Designing a minibinder against a flavodoxin-like protein

The target is a flavodoxin-like fold domain-containing protein from Bacillales.

Target sequence: MNMAKVLYITAHPHDETVSYSMATAKAFIESYKEANPSDEVVHIDLYKENIPHIDADVFAGWGKLQSGAGFDTLSAEEQAKVARLNELSDQFVSADKYVFVSPLWNFSFPPVLKAYIDSVAVAGKTFKYTEQGPVGLLTDKKKLSHPSTWRILL

Starting binder: SDDDDVEYLNIIFYMSKSHEPINIEIERKNGKPSADIDVQFQTDNVDEAKQIIDIAVKAGLIDPSNVDTIYEKLDSGETAFSVKRSLV

Co-folded model of the target and the binder:
């Protein structure tokens, strides 16, 4: 029995009742569930989630923690953003499979998908730097970084 | 102007942390699906890729008549190809 945790990650502002594209994606994930009834599928809708940007508050919070400060000494904004980023990366690491559903607008992903990838691409947790560049920590195959930034993770 | 209203939807499936992604790209024009689906694979797990193809067929993303051709391409090690969406 293959019991996998699957993150169904959607980067579309509309749901299946409005978007024909999202109805198509919904049909796919429902068929997946029928074929894999023991798998846990968790939907992460990036347009409904709080996905912090890596900004000045995040850098300040990380810098303080790296210097040995306790989490409770961070500002409220630093605590909220750092905790949320940790929650997202922990959720990502806990899963076995990932289904990304995203429109491609003029060769670009929506900005919220990039923010999500930034939140889960954590040095020492999901990748590490080597002399040949970053490599993933969650795969048996070590790879040099692909031009797509999110490919580092897998 | 409608000639810039083509939208692509990608369904990118990572079947495990140790495998390459499977990309199912769906072309849309003016908010409607087109006849063409690009099924692109970079995977070393042919059996898992076939299971995902079967799921996509059941979901109506891939015409069942294309399954033998897709399986032959996967078995030969072909990693990028296009098949027609179900116009049938």
């Amino acid at each position: 029995m293959n019991m996998a945790k699957v993150l169904y990650i959607t980067a579309h502002p509309h749901d299946e009742t409005v978007s024909y594209s999202m109805a198509t994606a919904k049909a796919f994930i429902e068929s997946y569930k029928e074929a894999n009834p023991s798998d846990e599928v968790v939907h992460i809708d990036l347009y409904k989630e709080n996905i912090p940007h890596i900004d000045a508050d995040v850098f300040a919070g990380w810098g303080k923690l790296q210097s040995g400060a306790g989490f409770d000494t961070l500002s409220a904004e630093e605590q909220a953003k750092v905790a949320r980023l940790n929650e997202l990366s922990d959720q990502f690491v806990s899963a076995d499979k990932y289904v990304f559903v995203s429109p491609l607008w003029n060769f670009s992903f929506p900005p919220v998908l990039k923010a999500y990838i930034d939140s889960v691409a954590v040095a020492g947790k999901t990748f590490k730097y080597t002399e040949q560049g970053p490599v993933g920590l969650l795969t048996d195959k070590k790879k040099l970084s692909h031009p797509s930034t999110w490919r580092i993770l897998l | 102007s409608d000639d810039d209203d083509v939208e692509y939807l990608n369904i990118i499936f990572y079947m495990s942390k140790s495998h390459e992604p499977i990309n199912i790209e769906i072309e849309r024009k003016n908010g409607k699906p087109s006849a063409d689906i690009d099924v692109q694979f970079q995977t070393d797990n042919v059996d898992e890729a076939k299971q995902i193809i079967d799921i996509a067929v059941k979901a109506g993303l891939i015409d069942p008549s294309n399954v033998d051709t897709i399986y032959e391409k996967l078995d030969s090690g072909e990693t990028a190809f296009s098949v027609k969406r179900s116009l049938v």

All structures and binding outcomes here are computed predictions, so experiments might disagree.

Is predicted binding enhanced by the binder mutations p.Glu20Gln, p.Ile55Met and p.Asp75Ser? In the starting design, our baseline, Glu20 forms a salt bridge with target Arg151, helical Ile55 rests against target Phe28, Ser31, Tyr32 and Ala35, and Asp75 makes no lasting contact.

Result: No, it is diminished. The salt bridge disappears and Met55 retains only target Phe28 and Tyr32. Either loss could contribute.

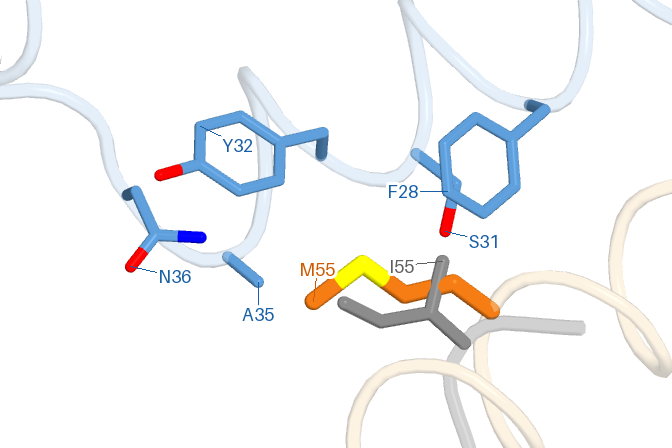
p.Ile55Met near target Phe28 and Tyr32, with the old binder overlaid on the new pose (old side chain gray, new orange, target residues blue). These views use one predicted model apiece and draw its polar contacts as dashes; the description keeps to bonds found in a majority of the models.

How does a mutant with p.Ser18Leu, p.His19Asp and p.Ile55Met compare with the baseline? Of the original residues, only Ile55 engages the target.

Result: Its predicted affinity falls far short. No reliable binding arrangement emerges, so contacts cannot identify the cause.

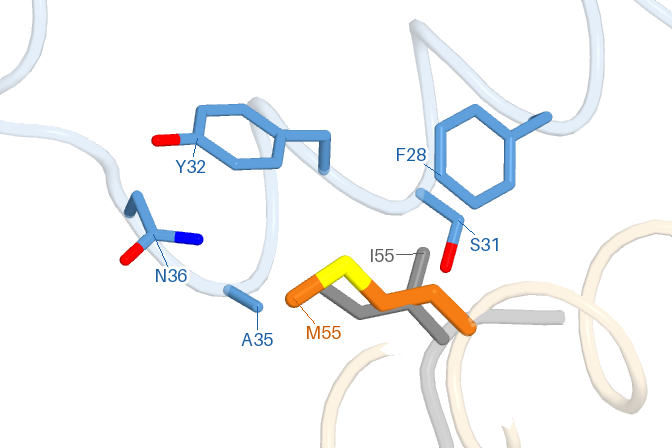
p.Ile55Met beside target Phe28, Ser31, Tyr32 and Ala35.

Do p.Glu7Trp, p.Glu20Trp and p.Gly31Trp make a gain-of-binding mutant? Glu7, on the binder's first strand, grazes target His12, Pro103 and Trp105. Glu20 pairs with target Arg151, and loop residue Gly31 brushes target Tyr20.

Result: No, the predicted effect is neutral. Trp7 meets target Phe107, possibly offsetting the lost salt bridge, while the other tryptophans find no steady partner.

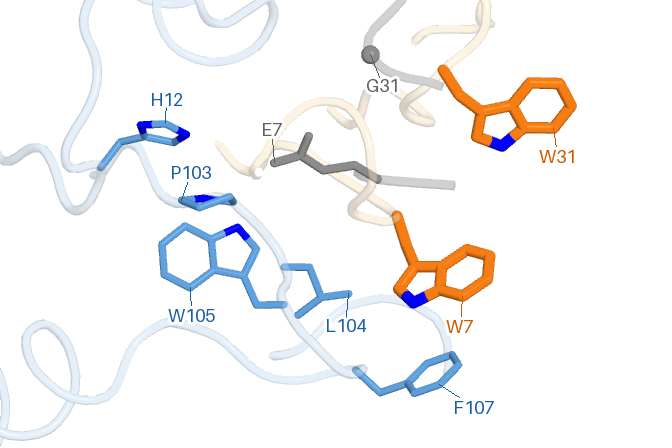
p.Glu7Trp and p.Gly31Trp, with target His12, Trp105 and Phe107.

Do p.Asn10His, p.Ile12Val and p.Ala59Phe enhance binding? The Asn10 and Ile12 backbones hydrogen-bond to target Ser102 and Phe100, respectively. Ile12 also touches target Trp150, and helical Ala59 sits against target Ala27 and Phe28.

Result: No, predicted binding is greatly diminished, and the binder's placement is uncertain. Phenylalanine may be too bulky for alanine's site, though it is not tested alone.

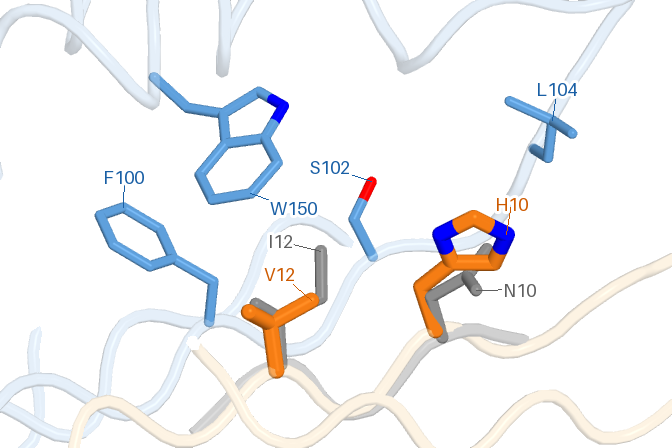
p.Asn10His and p.Ile12Val, with target Phe100, Ser102 and Trp150.

How do p.Tyr14Val and p.Pro21Lys fare against the baseline? Tyr14 pairs backbones with target Tyr98 and lies against that residue, Phe100 and Leu154. Pro21, on the binder's second strand, has no steady partner.

Result: Modelled affinity matches closely. Val14 keeps the backbone bond and packing with target Tyr98, suggesting that the binder's ring is dispensable here. Lys21 stays unengaged.

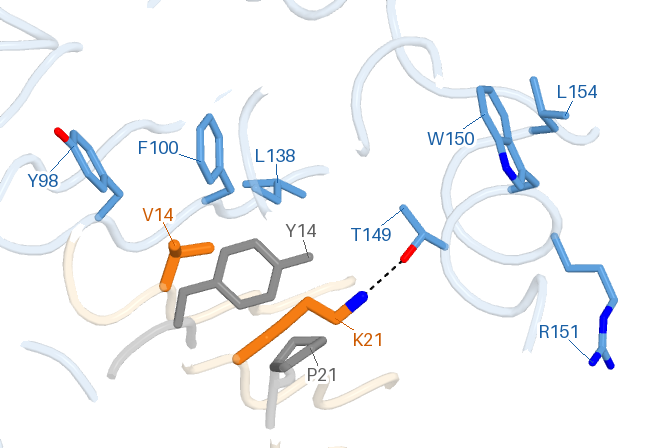
p.Tyr14Val and p.Pro21Lys, with target Tyr98, Phe100 and Leu154.

Should p.Ile52Glu with p.Leu61Ala count as a gain? Helical Ile52 covers target Phe28 and Tyr32, and loop residue Leu61 covers target Thr24 and Phe28.

Result: No, a large loss of binding is predicted, with no dependable complex. Adding charge and removing bulk probably both suit this hydrophobic patch poorly.

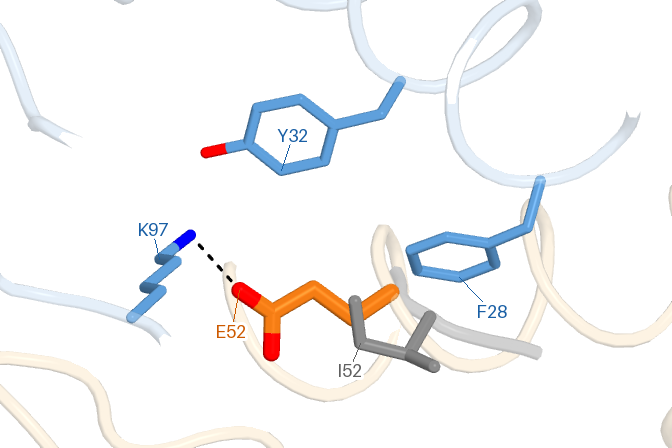
p.Ile52Glu near target Phe28, Tyr32 and Lys97.

Is binding enhanced by p.Tyr14Lys and p.Lys17Ile? Both original residues touch target Tyr98, and Lys17 reaches from a loop to hydrogen-bond with the target backbone at Val93 and Ala95.

Result: No, predicted binding is diminished. Lys14 merely grazes target Asp96, and Ile17 target Lys128. Backbone bonds vanish at binder positions 10 and 14, suggesting loosened strand pairing.

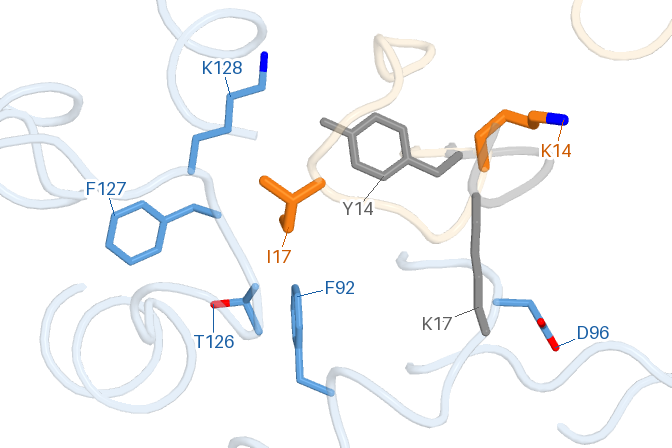
p.Tyr14Lys and p.Lys17Ile near target Asp96 and Lys128, with the old binder overlaid on the new pose.

Where does the p.Tyr8Leu and p.Glu48Asp mutant stand? Tyr8 holds target Leu104 through packing and a backbone bond, while helical Glu48 has no stable contact.

Result: It falls short of the baseline in predicted affinity. Leu8 preserves both interactions, but the binder shifts and its Ala56 leaves target Phe28. The mutated residues' own contacts do not explain the decline.

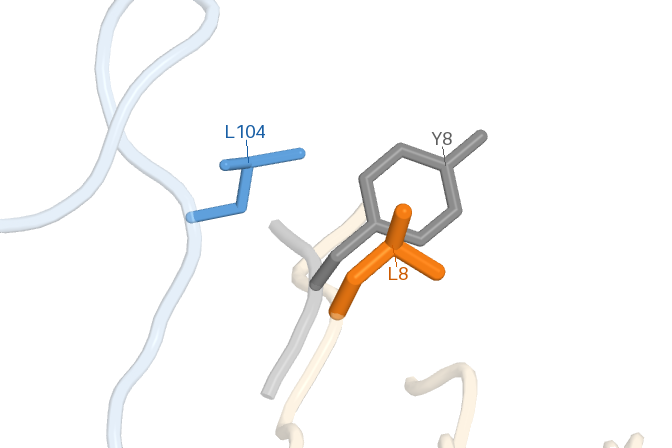
p.Tyr8Leu beside target Leu104.

Does the binder gain from p.Leu9Lys and p.Ala59Gly? Leu9 lies against target Ser21 and Val101, and Ala59 against target Ala27 and Phe28.

Result: No, computed binding is about the same. Gly59 makes only faint contact, and the strand slips by one residue, so Lys9 pairs with target Leu104 and Ile11 with target Ser102. The new backbone bonds may compensate for those lost.

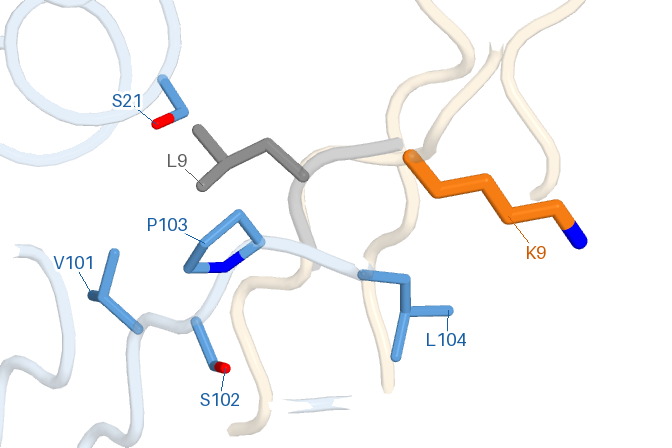
p.Leu9Lys with target Ser21, Val101 and Leu104.

Do p.Glu48Met and p.Ile55Asn strengthen binding? Both sit in the binder's first helix, where Glu48 is unengaged and Ile55 spans the target helix from Phe28 to Ala35.

Result: No, predicted binding drops sharply, leaving no trustworthy arrangement. Polar asparagine is probably a poor cover for the target's aromatic rings.

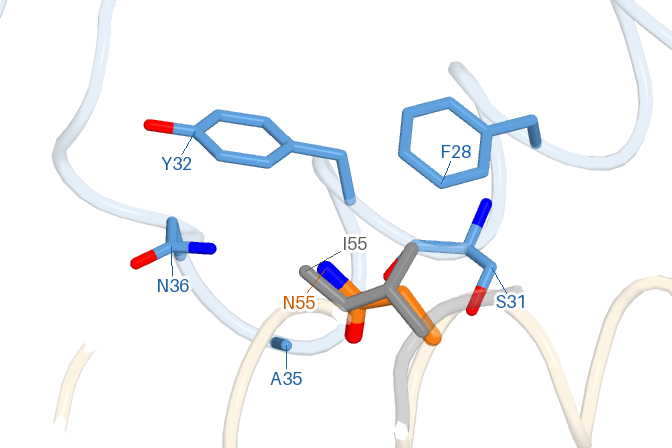
p.Ile55Asn near target Phe28, Tyr32 and Ala35.

How does a mutant carrying p.Ile26Glu, p.Asp44Glu and p.Ile52Pro compare? Strand residue Ile26 skims target Thr24, loop residue Asp44 has no partner, and Ile52 contacts target Phe28 and Tyr32.

Result: Its expected affinity falls short. The binder docks differently, with Glu44 forming a salt bridge to target Lys143 and Pro52 scarcely reaching target Phe28. Proline may distort the helix as well as sacrifice packing.

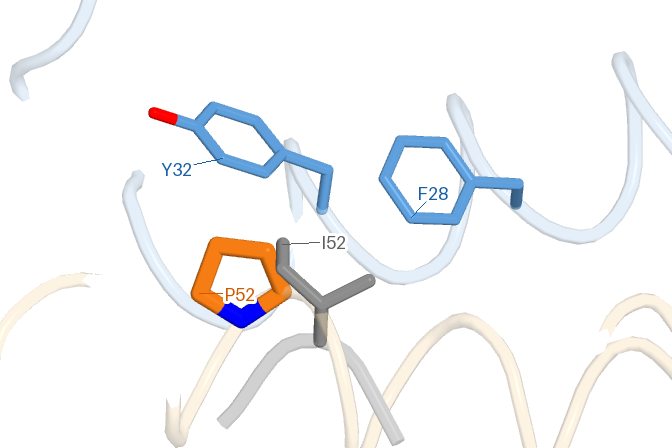
p.Ile52Pro beside target Phe28 and Tyr32.

Is p.Glu7Gln with p.Ser18Asp a gain-of-binding combination? Glu7 lightly touches target His12, Pro103 and Trp105, while loop residue Ser18 has no lasting contact.

Result: No, the prediction is neutral. Gln7 only brushes target Leu104, and Asp18 target Thr139, probably too lightly to matter.

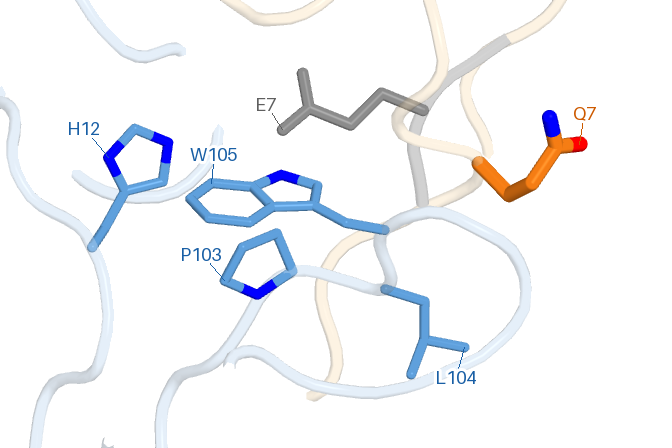
p.Glu7Gln with target His12, Pro103, Leu104 and Trp105.

Is binding enhanced by p.His19Asp, p.Pro21Leu and p.Lys84Leu? His19 and Pro21 lie on the binder's second strand and Lys84 on its fourth, all without steady target contacts.

Result: Yes, predicted binding is greatly enhanced, and this mutant becomes the baseline. Asp19 meets target Leu144, Ser148 and Thr149, hydrogen-bonding to the last. Leu21 settles against target Thr149 and Leu153, while Leu84 remains unengaged. The wider interface probably explains the gain, although no mutation can be credited alone, and p.His19Asp also appears in an earlier losing mutant.

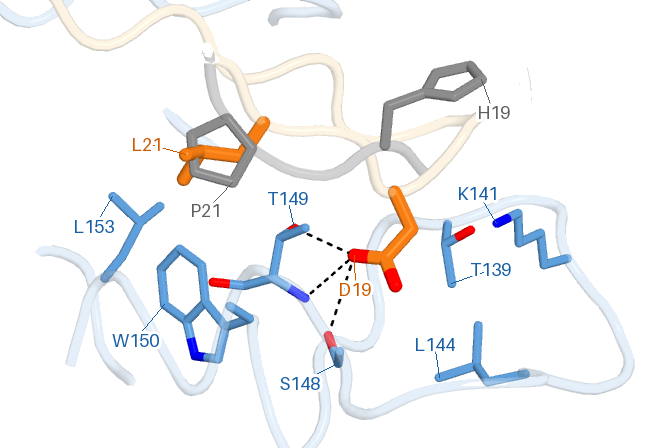
p.His19Asp and p.Pro21Leu, with target Leu144, Ser148, Thr149 and Leu153.

How do p.Asp2Lys, p.Ile55Glu and p.Ala59Ile compare with this baseline? Asp2 grazes target Val18 and Tyr20, and Ala59 touches target Ala27. Ile55 keeps its packing and now also hydrogen-bonds through its backbone to target Ser31.

Result: Predicted affinity falls far short. Lys2 stays peripheral and Ile59 reaches target Phe28, but Glu55 offers only a hydrogen bond to target Ser31. Replacing hydrophobic packing with a charge is a likely cause.

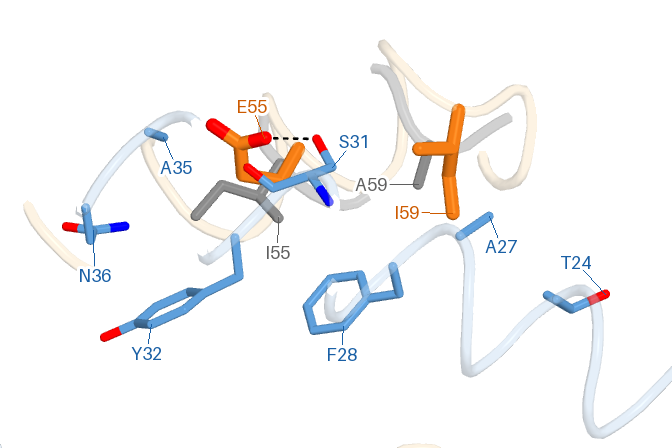
p.Ile55Glu and p.Ala59Ile, with target Ala27, Phe28, Ser31 and Tyr32.

Should p.Asp19Gln, p.Lys58His and p.Ala59Val be considered a gain? Asp19 engages target Leu144, Ser148 and Thr149, helical Lys58 forms a salt bridge with target Glu34, and Ala59 touches target Ala27.

Result: No, the mutant is predicted to lose binding. Gln19 disengages and His58 gives up the salt bridge. These losses plausibly outweigh the contact Val59 adds with target Phe28.

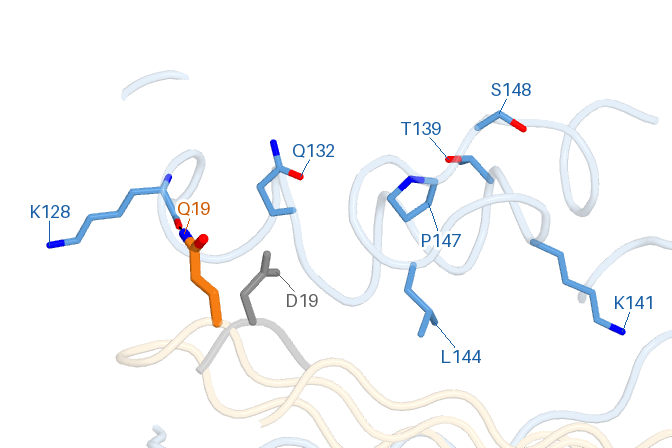
p.Asp19Gln near target Lys141, Leu144 and Ser148.

Do p.Ile12Val and p.Arg28Leu enhance binding? Ile12 holds target Phe100 by backbone bonding and packing. Arg28, on the binder's second strand, leans on target Tyr20 and hydrogen-bonds to target Thr24.

Result: Yes, predicted binding is enhanced, and both mutations join the baseline. Val12 keeps its hold and adds target Leu153, while Leu28 lies across target Tyr20, Ser21 and Thr24. Compact hydrophobic side chains may fit these surfaces better, though their separate effects are unknown.

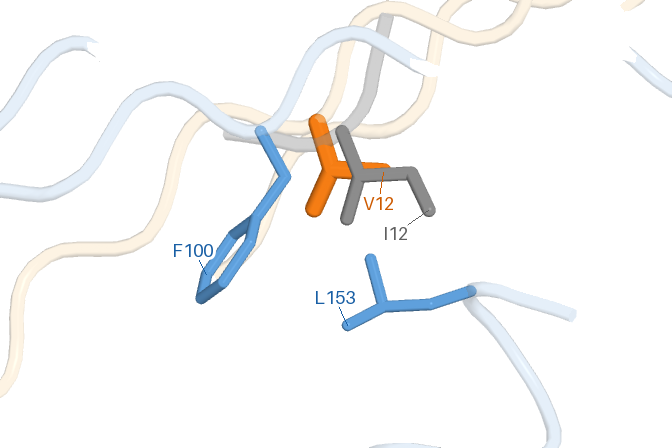
p.Ile12Val with target Phe100 and Leu153.

How does the p.Ser34Thr, p.Ile55Met and p.Ile70Thr mutant measure up? Binder Ser34, in a loop, and Ile70, in the second helix, lack steady contacts, while Ile55 still covers target Phe28, Ser31, Tyr32 and Ala35.

Result: It falls far short of the baseline in modelled affinity. Both threonines stay unengaged, and binder Met55 and Ala56 lose contact with target Phe28. Uncovering that ring may be costly.

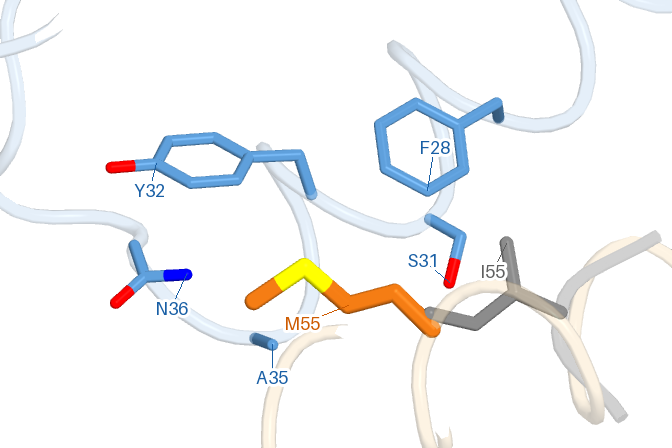
p.Ile55Met with target Phe28, Ser31, Tyr32 and Ala35.

Do p.Gln40Tyr and p.Ile55Met bring a gain in binding? Gln40, on the binder's third strand, just reaches target Ile152, and Ile55 spans the same helical patch.

Result: No, a loss is predicted. Tyr40 finds no partner and Met55 misses target Phe28 and Ala35, although binder Glu48 gains a salt bridge to target Lys97. Flexible methionine seems to fit less well than branched isoleucine.

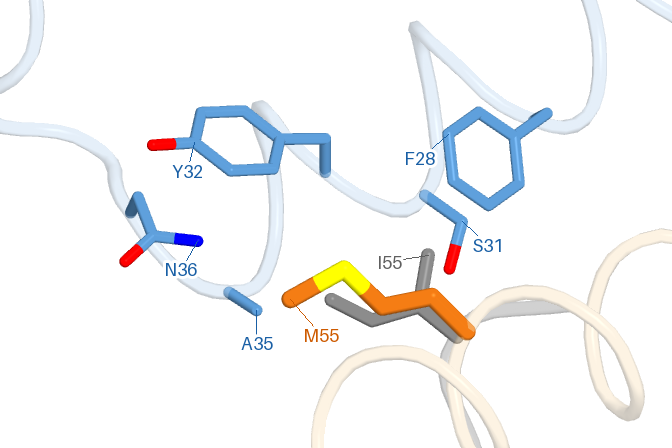
p.Ile55Met near target Phe28, Ser31, Tyr32 and Ala35.

The best design overall carries p.Ile12Val, p.His19Asp, p.Pro21Leu, p.Arg28Leu and p.Lys84Leu, and is predicted to bind far better than the start, with a confidently modelled interface.

Final binder: SDDDDVEYLNIVFYMSKSDELINIEIELKNGKPSADIDVQFQTDNVDEAKQIIDIAVKAGLIDPSNVDTIYEKLDSGETAFSVLRSLV

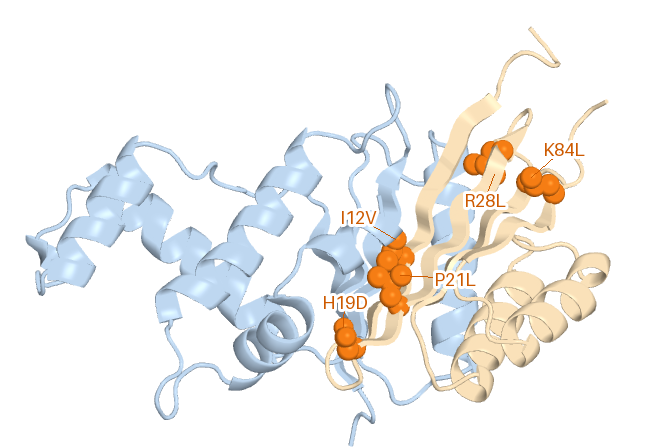
The whole final complex, with the target pale blue, the binder pale orange and side chains that differ from the start as orange spheres.

The predictions favor a binder strand whose positions 8, 10, 12 and 14 pair backbones with target Leu104, Ser102, Phe100 and Tyr98. They also favor hydrophobic cover for target Phe28, supplied by binder Ile11, Phe13, Ile55, Ala56 and Leu61. Isoleucine looks best at position 55, since every mutant replacing it fares worse, though always alongside other mutations. Nearby, the favored binder keeps a small residue at 59 and a lysine at 58 opposite target Glu34.

On the binder's second strand, the predictions favor aspartate at 19 near target Lys143 and Leu144, leucine at 21 against target Thr149, Ile152 and Leu153, and leucine at 28 against target Tyr20, Ser21 and Thr24, together with valine at 12 on the first strand. They argue against methionine or polar residues at binder position 55, glutamate or proline at 52, and changes that loosen the strand pairing or strip the cover from target Phe28.